# Shaping a nanobody against a pyridoxamine 5'-phosphate oxidase domain protein

Target sequence: MTDTKDLQTSSDNKVTMAELKEVVLDTLRDGIVVNIATTRDNQPWVAAMIYVYDQDFNLYWLTRETTRHSEEIADNPKVAANITAVQENGKARQLQITGEAHLCEDQEISVQIEEKYHERHKEFKNKTLEELAVEVKRYKLYKLETDKIFVTHEALWGHERLEYTP

Starting nanobody: QVQLQESGGGLVQPGGSLRLSCAASGSLALYYLAGWYRQPPGKQREWVATIITKGDTAYADSVKGRFAISRDNAKNTVYLQMNDLKPEDTAVYYCNAASFNAESWGQGTQVTVSS

Computed backbone of the complex, before any changes:
């Protein structure tokens, strides 16, 4: 269903919520790496991970529980995320995301996300099933439950950040 | 986590066949990977075969062409058909089911290939 609520930019252009949603989905599809910001003792940290996403705009990544970002998430689940996709003309689309990150303990979601990882990675460097069988046992799946998304689309509305709440 | 129980092991002559079954106590569809490992006498456990939810398979070089893995998620069972068995296939065979946040192992079933 198309959102009817309009958004007004500083350049006086209107963007519907449906159009904004499509930009969010296109940017998620085109992005490869998410930068996740975590914090401990008022000190921010940032780590880059390859991600997948779901229909509710949640993000998922694989990492070891012993990494600094994973330990910080265990202490404080509030995180921020950034995804950037650069078009051929050099103009960027960006998502800045707030939410809470946790280990993903839902096995139905885990299987679906494992399938999405296999699909997204085939174009860069395919792992054999032998390699995958070893690696799946060493990593944990994390989920960012998305709260708010701020969207920049240089080609359409410059550097203004438009808020999309899923 | 599901509980896994292997069956179908035993004593067989060289060139013979066995079919191992691994029954899961719950939904095997919740595990992206299922597989078989084996531990020969006096050696470390080694990978034998893997099957993923959509049916793709992979095998260790030592068993390619002789072993076939399959899974039946409706019956929550993983199978290993072992043909043209050789003395070096003698081992305890372990069933494994795995996803990113869960792993389960069976207790093992002995396969002995001997004259």
């Amino acid at each position: 269903m198309t959102d009817t609520k309009d958004l007004q930019t500083s350049s006086d252009n209107k963007v519907t919520m449906a159009e904004l949603k499509e930009v969010v989905l296109d940017t998620l599809r085109d992005g490869i790496v998410v930068n996740i910001a975590t914090t401990r003792d008022n000190q921010p940290w940032v780590a880059a991970m390859i991600y997948v996403y779901d229909q509710d705009f949640n993000l998922y990544w694989l990492t070891r529980e012993t990494t600094r970002h994973s330990e910080e998430i265990a202490d404080n689940p509030k995180v921020a995320a950034n995804i950037t996709a650069v078009q051929e003309n050099g103009k960027a689309r960006q998502l800045q995301i707030t939410g809470e990150a946790h280990l993903c303990e839902d096995q139905e979601i885990s299987v679906q996300i494992e399938e999405k990882y296999h699909e997204r990675h085939k174009e860069f460097k395919n792992k054999t099933l032998e390699e995958l069988a070893v690696e799946v046992k060493r990593y944990k799946l994390y989920k960012l439950e998305t709260d708010k998304i701020f969207v920049t689309h240089e080609a359409l509305w410059g550097h203004e950040r438009l808020e999309y709440t899923p | 986590q599901v509980q896994l129980q292997e069956s179908g092991g035993g004593l067989v002559q060289p060139g013979g066949s066995l079919r191992l079954s691994c029954a899961a106590s719950g939904s095997l569809a919740l595990y992206y990977l299922a597989g078989w490992y084996r531990q020969p006498p006096g050696k470390q456990r080694e990978w034998v075969a893997t099957i993923i939810t959509k049916g793709d398979t992979a095998y260790a070089d030592s068993v390619k062409g002789r072993f076939a893995i399959s899974r039946d998620n409706a019956k929550n069972t993983v199978y290993l058909q072992m043909n043209d068995l050789k003395p070096e296939d003698t081992a305890v065979y372990y069933c494994n089911a795995a996803s990113f946040n869960a792993e389960s192992w069976g207790q093992g079933t002995q396969v002995t290939v001997s004259s």

Our target is a pyridoxamine 5'-phosphate oxidase N-terminal domain-containing protein from the Microgenomates group. The site is largely helical: one stretch carries Gln107, Glu114, Glu115 and His118, and another carries Leu129, Ala133, Val136 and Lys137. The target's Leu62 and Lys140 lie on nearby strands.

Every structure and outcome here is a computed estimate, and none has been measured. We number each chain sequentially, without an antibody scheme. Each candidate alters the nanobody and is compared with the parent sequence, our best design so far.

## Leu30 to Gly

With Leu30 changed to Gly, predicted binding holds steady. This CDR1 leucine rests against the target's Gln107 and Glu108, and its backbone hydrogen-bonds to Gln107. Glycine only grazes them, but the binder's Tyr32 picks up target Val111, perhaps compensating. We keep leucine.

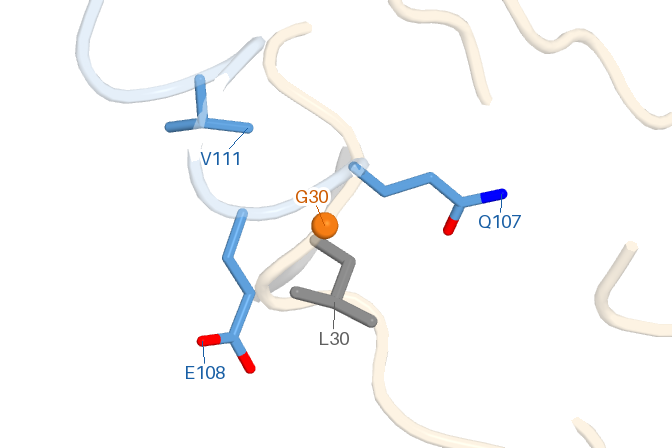
Leu30 to Gly beside Gln107, Glu108 and Val111, with the old side chain gray, the new orange and the target's residues blue. Dashes in these pictures mark polar contacts in a single prediction; some don't hold up in repeat predictions, and the text doesn't count them.

## Asp56 to Phe and Asn101 to Ser

This candidate's engagement with the target likely fades. In CDR2, Asp56 only brushes target Leu129, while in CDR3, Asn101 hydrogen-bonds to the backbone of target Cys104 and Leu141. The candidate has no reliable placement, so we cannot separate the changes, and we drop both.

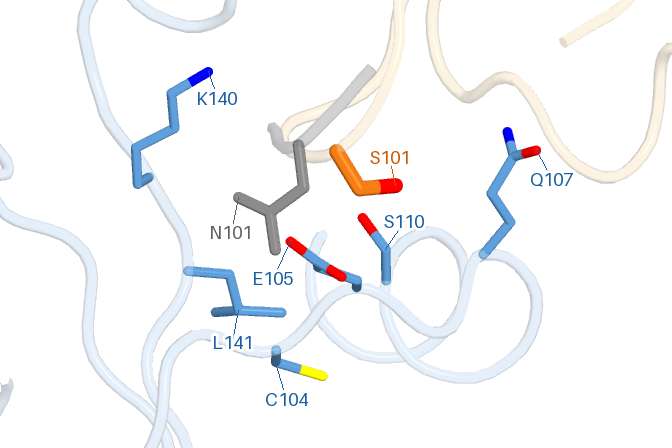
Asn101 to Ser near the target's Cys104 and Leu141.

## Ser99 to Arg and Asn101 to Pro

Predicted binding after these CDR3 changes is worse than the parent sequence's. Ser99 lightly touches the target's Gln107, Glu114 and Val136. Arginine might crowd that space, or proline might bend the loop, but the resulting pose is too uncertain to tell. Neither stays.

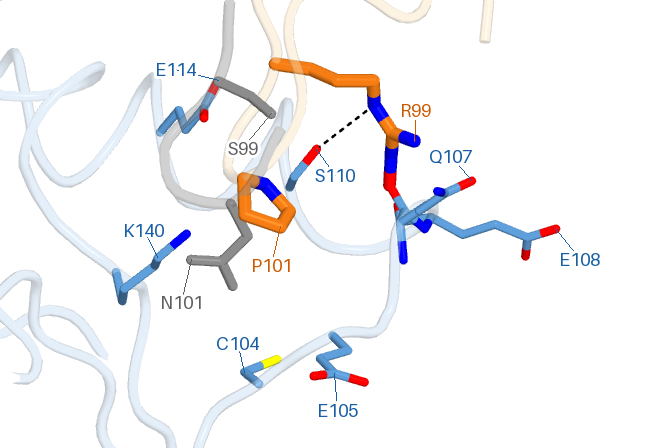
Ser99 to Arg and Asn101 to Pro near the target's Cys104, Gln107 and Glu114.

## Asn101 to Leu

With Asn101 changed to Leu, modelled binding is about the same. Leucine gives up the hydrogen bonds and lies along the target's Glu105, Asp106, Gln107 and Ser110. So those bonds appear replaceable, although the parent sequence stands.

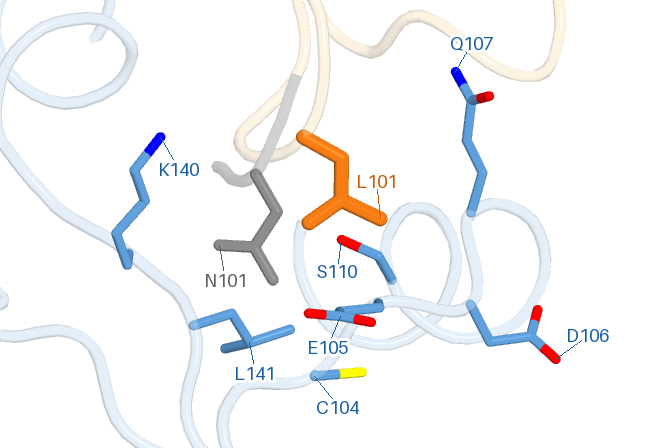
Asn101 to Leu among the target's Cys104, Glu105, Asp106, Gln107 and Ser110.

## Ala98 to Asp and Asn101 to Phe

This candidate's hold on the target likely loosens. CDR3's Ala98 sits at the edge of target Val136 and Lys137. A charge beside valine could be costly, as could a ring at 101, but no dependable pose emerges to show which. We discard both.

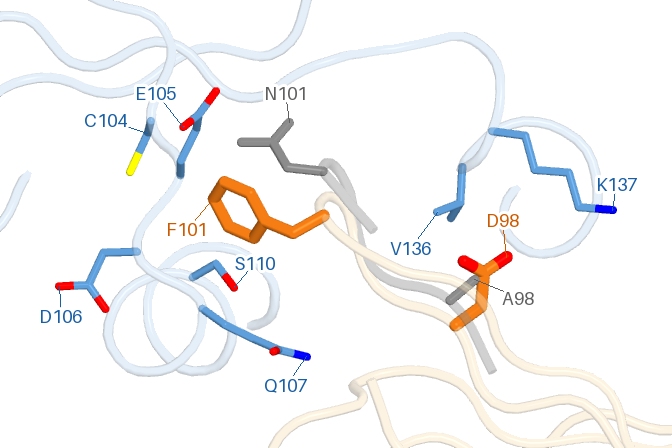
Ala98 to Asp and Asn101 to Phe near the target's Gln107, Val136 and Lys137.

## Phe100 to Arg

Predicted binding after Phe100 becomes Arg is far better than the parent sequence's. This CDR3 phenylalanine lies against the target's Leu62, Glu114, Val136 and Leu141. Arginine retains the greasy contacts while adding salt bridges to Glu114 and Glu135. It also hydrogen-bonds to the backbone of Glu135 and Tyr139, and its own backbone bonds to Lys140.

The pocket seems to suit a long stem with a positive, hydrogen-donating tip. We carry Arg100 forward.

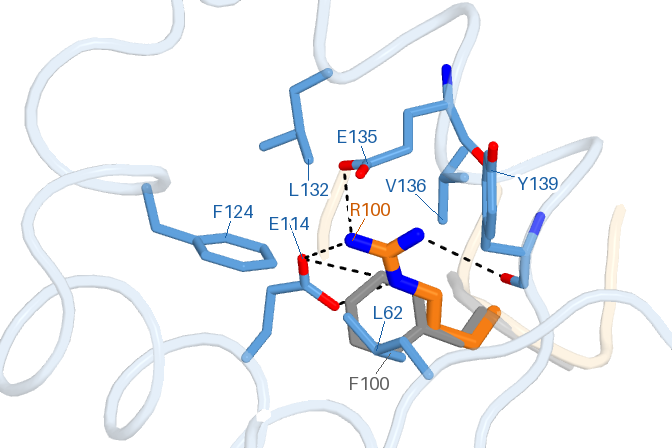
Phe100 to Arg among the target's Leu62, Glu114, Glu135, Val136 and Tyr139.

## Tyr31 to Arg and Ser99 to Pro

With these changes, predicted binding weakens sharply. Both original residues, in CDR1 and CDR3, only skim the target around Gln107. Proline could distort the loop holding Arg100, but without a trustworthy pose that is a guess. We keep neither.

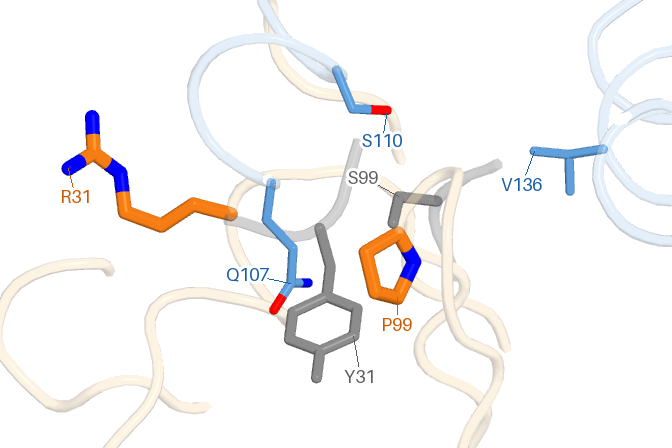
Tyr31 to Arg and Ser99 to Pro, laid onto the earlier design's pose beside the target's Gln107, Ser110 and Val136.

## Ala29 to Ser

The Ser29 candidate's engagement likely remains steady. At this CDR1 position, either small residue just reaches target Val111, and the hydroxyl finds no partner. Alanine stays.

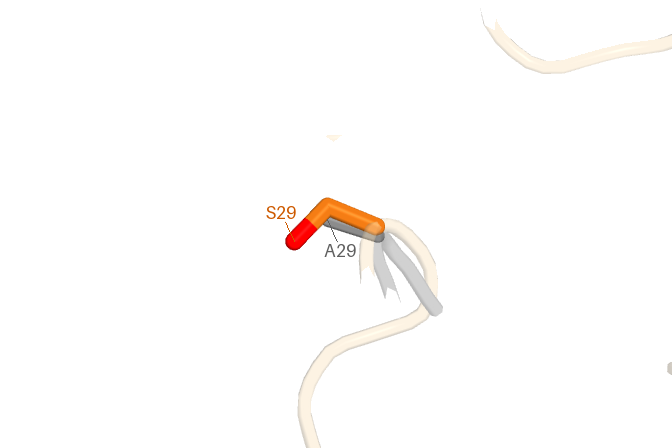
Ala29 to Ser, with no target residue close enough to draw.

## Lys54 to Arg and Ser99 to Asn

Modelled binding after this pair is better than the parent sequence's. In CDR2, Lys54 has no lasting contact, whereas arginine forms a salt bridge with target Glu115 and both touches and hydrogen-bonds to His118. Asn99 turns serine's glancing contact with target Gln107 into a hydrogen bond. Either could help, and both go forward.

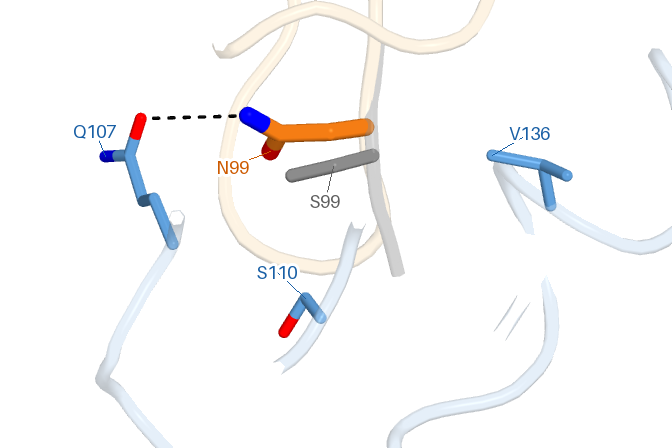
Ser99 to Asn beside the target's Gln107, Ser110 and Val136.

## Leu33 to Tyr

With Leu33 changed to Tyr, predicted binding improves. This CDR1 leucine covers the target's Ala133 and Val136. Tyrosine does too, but also reaches Leu132 and hydrogen-bonds to Glu114 and His118, apparently matching both the greasy patch and its polar rim.

The binder's Tyr32 and Ile52 now meet His118, while Arg54 loses its hydrogen bond there. Tyr33 joins the parent sequence.

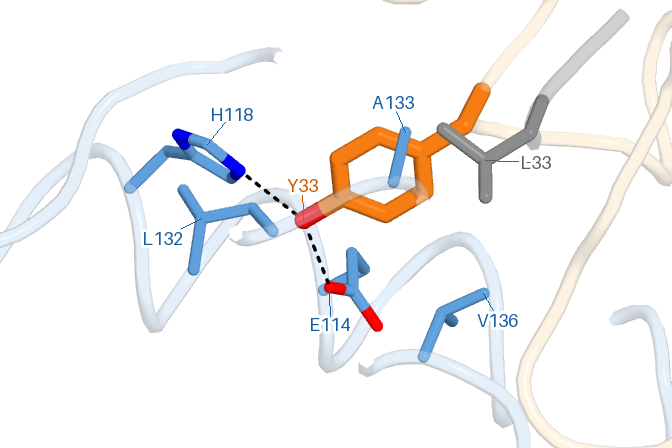
Leu33 to Tyr among the target's Glu114, His118, Leu132, Ala133 and Val136.

## Tyr33 to Phe

The Phe33 candidate's engagement likely fades. The ring still covers target Leu132, Ala133 and Val136, but the bonds to Glu114 and His118 disappear. Since only the hydroxyl is removed, we can infer that it matters. Tyrosine stays.

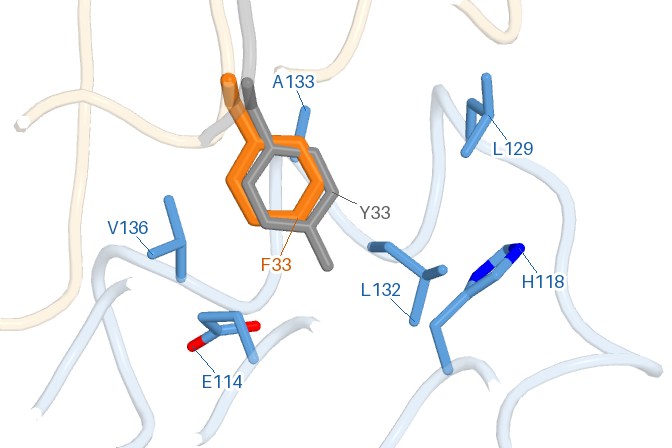
Tyr33 to Phe between the target's Glu114, His118 and Val136.

## Ala102 to Val

Predicted binding after Ala102 becomes Val is worse than the parent sequence's. This CDR3 alanine makes no steady contact, and valine merely brushes target Gln107. Elsewhere, the binder's Ile52 leaves His118 and Asn101 leaves Gln107, though Tyr32 gains Val111. Branching may shift the loop, so we retain alanine.

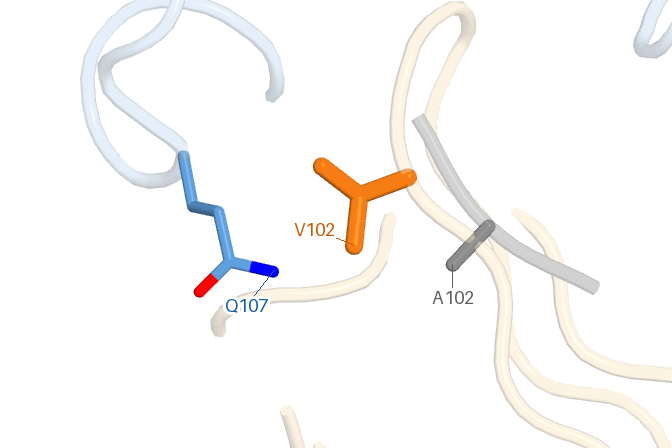
Ala102 to Val near the target's Gln107.

## Tyr31 to Phe and Arg100 to Lys

With these changes, modelled binding drops steeply. Position 31 stays peripheral. Lysine preserves the salt bridge to target Glu114 but loses arginine's hydrogen bonds to Val136, Tyr139 and Lys140, and the binder's Asn99 releases Gln107. Charge alone may be insufficient, though the pairing prevents firm blame. We drop both.

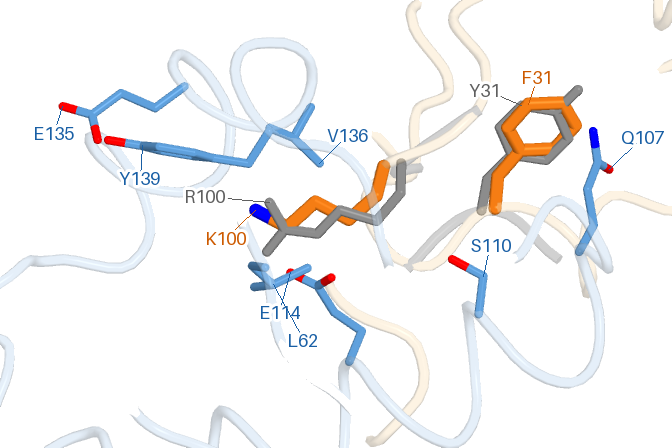
Tyr31 to Phe and Arg100 to Lys near the target's Gln107, Glu114, Val136 and Tyr139.

## Tyr32 to Arg

The Arg32 candidate's grip likely slackens. This CDR1 tyrosine lies across the target's Glu114, Glu115 and His118, hydrogen-bonding to Glu115. Arginine makes a salt bridge there, and the binder's Arg54 gains one to Glu119, yet Tyr33 and Ile52 lose contacts with His118. The ring may help seat its neighbours, and we keep it.

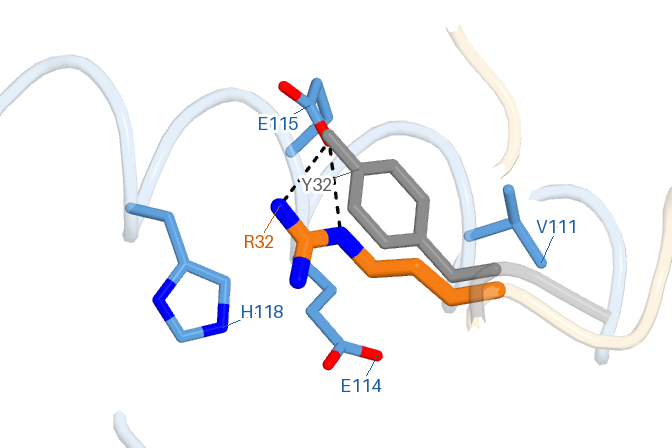
Tyr32 to Arg along the target's Glu114, Glu115 and His118.

## Arg54 to Lys

Predicted binding after Arg54 returns to Lys is on par with the parent sequence's. Lysine still touches target Glu115, without the salt bridge or the His118 contact. This hints that Asn99 supplied more of the earlier joint gain, although Tyr33 has arrived since. Arginine remains.

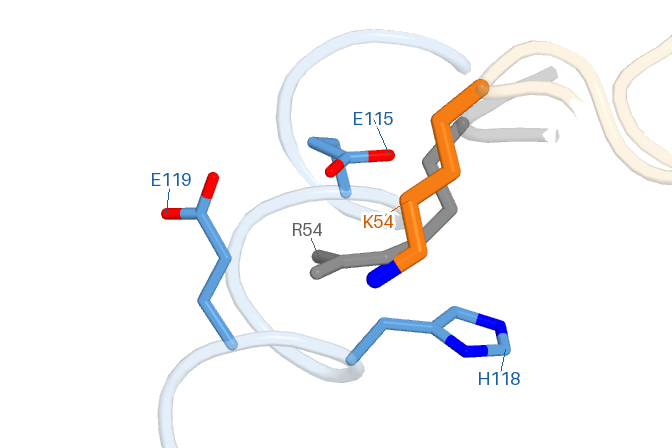
Arg54 to Lys beside the target's Glu115, His118 and Glu119.

## Ala98 to Val

With Ala98 changed to Val, predicted binding improves. Alanine hardly reaches target Val136, while valine nestles against Ala133, Val136 and Lys137. Filling this greasy gap seems to outweigh the binder's Asn101 losing its contacts with Cys104, Glu105 and Gln107. We carry Val98 forward.

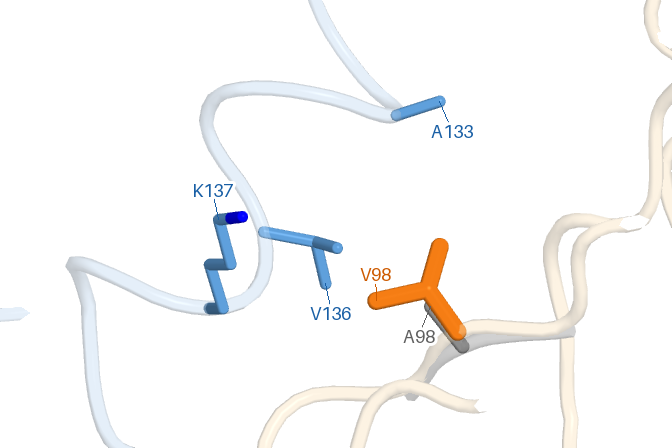
Ala98 to Val against the target's Ala133, Val136 and Lys137.

## Arg54 to Leu and Arg100 to Ser

This candidate's engagement likely falls a long way. Leu54 loses the salt bridge to target Glu115. Ser100 hydrogen-bonds to Glu114 but no longer reaches Leu62, Val136 or Tyr139. Emptying that pocket is a plausible cause, though the changes come together. Both arginines stay.

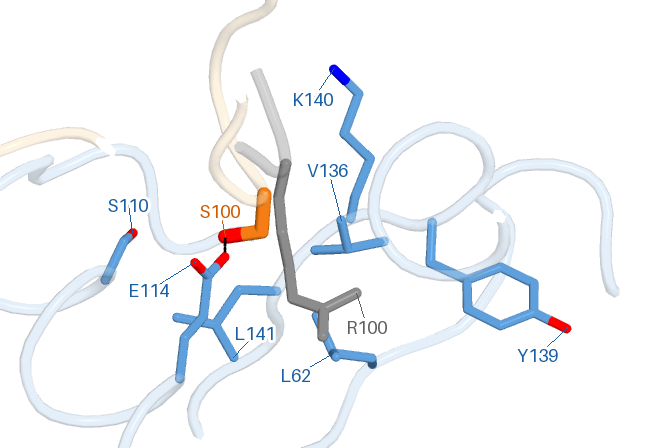
Arg100 to Ser near the target's Leu62, Glu114, Val136 and Tyr139.

## Arg100 to Leu

Predicted binding after Arg100 becomes Leu is worse than the parent sequence's. Leucine touches the target's Leu62, Glu114 and Val136 without a salt bridge or hydrogen bond, and the binder's Tyr33 loses Glu114 too. Greasy bulk apparently cannot replace arginine's polar network, so we keep arginine.

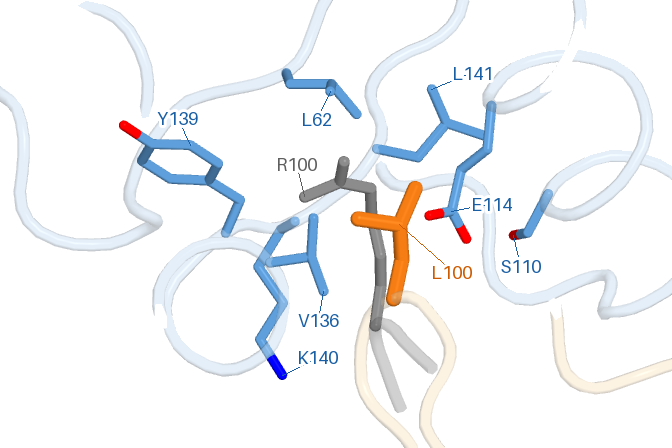
Arg100 to Leu near the target's Leu62, Glu114, Val136 and Tyr139.

## The resulting nanobody

Our best design carries Tyr33, Arg54, Val98, Asn99 and Arg100. It is predicted to bind far better than the starting nanobody, with a confidently modelled interface.

Final sequence: QVQLQESGGGLVQPGGSLRLSCAASGSLALYYYAGWYRQPPGKQREWVATIITRGDTAYADSVKGRFAISRDNAKNTVYLQMNDLKPEDTAVYYCNAVNRNAESWGQGTQVTVSS

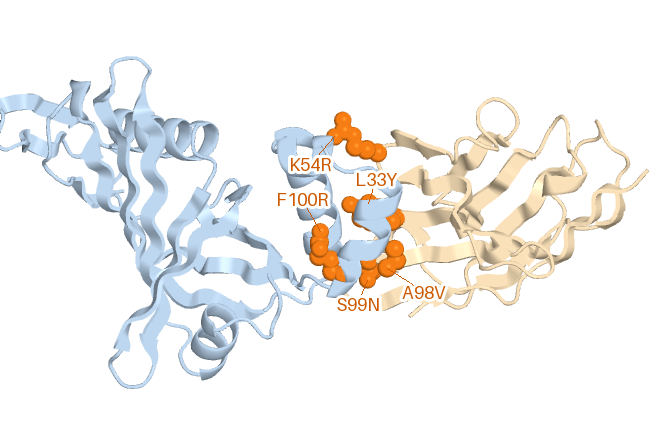
The whole final complex, with the target pale blue, the binder pale orange and side chains that differ from the start as orange spheres.

## What this target wants

Above all, the predictions favor side chains that reach both the greasy surface around target Val136 and the acidic Glu114. On the binder, that means arginine at 100 and tyrosine, with its hydroxyl, at 33. They also favor tyrosine at 32 against target Glu115 and His118, and compact, hydrophobic valine at 98. Asparagine at 99 probably helps through Gln107, while 54 accepts arginine or lysine.

Around this core, the binder's Trp47 meets target Glu130, its Ile52 meets Leu129, and its Glu103 pairs with Lys137, all untested by changes. Positions 29, 30 and 101 each tolerate the single change tried there.

The predictions argue against leucine at 100, phenylalanine at 33, arginine at 32 and valine at 102. Lysine or serine at 100 and prolines in CDR3 also fare poorly, though we see them only alongside other changes.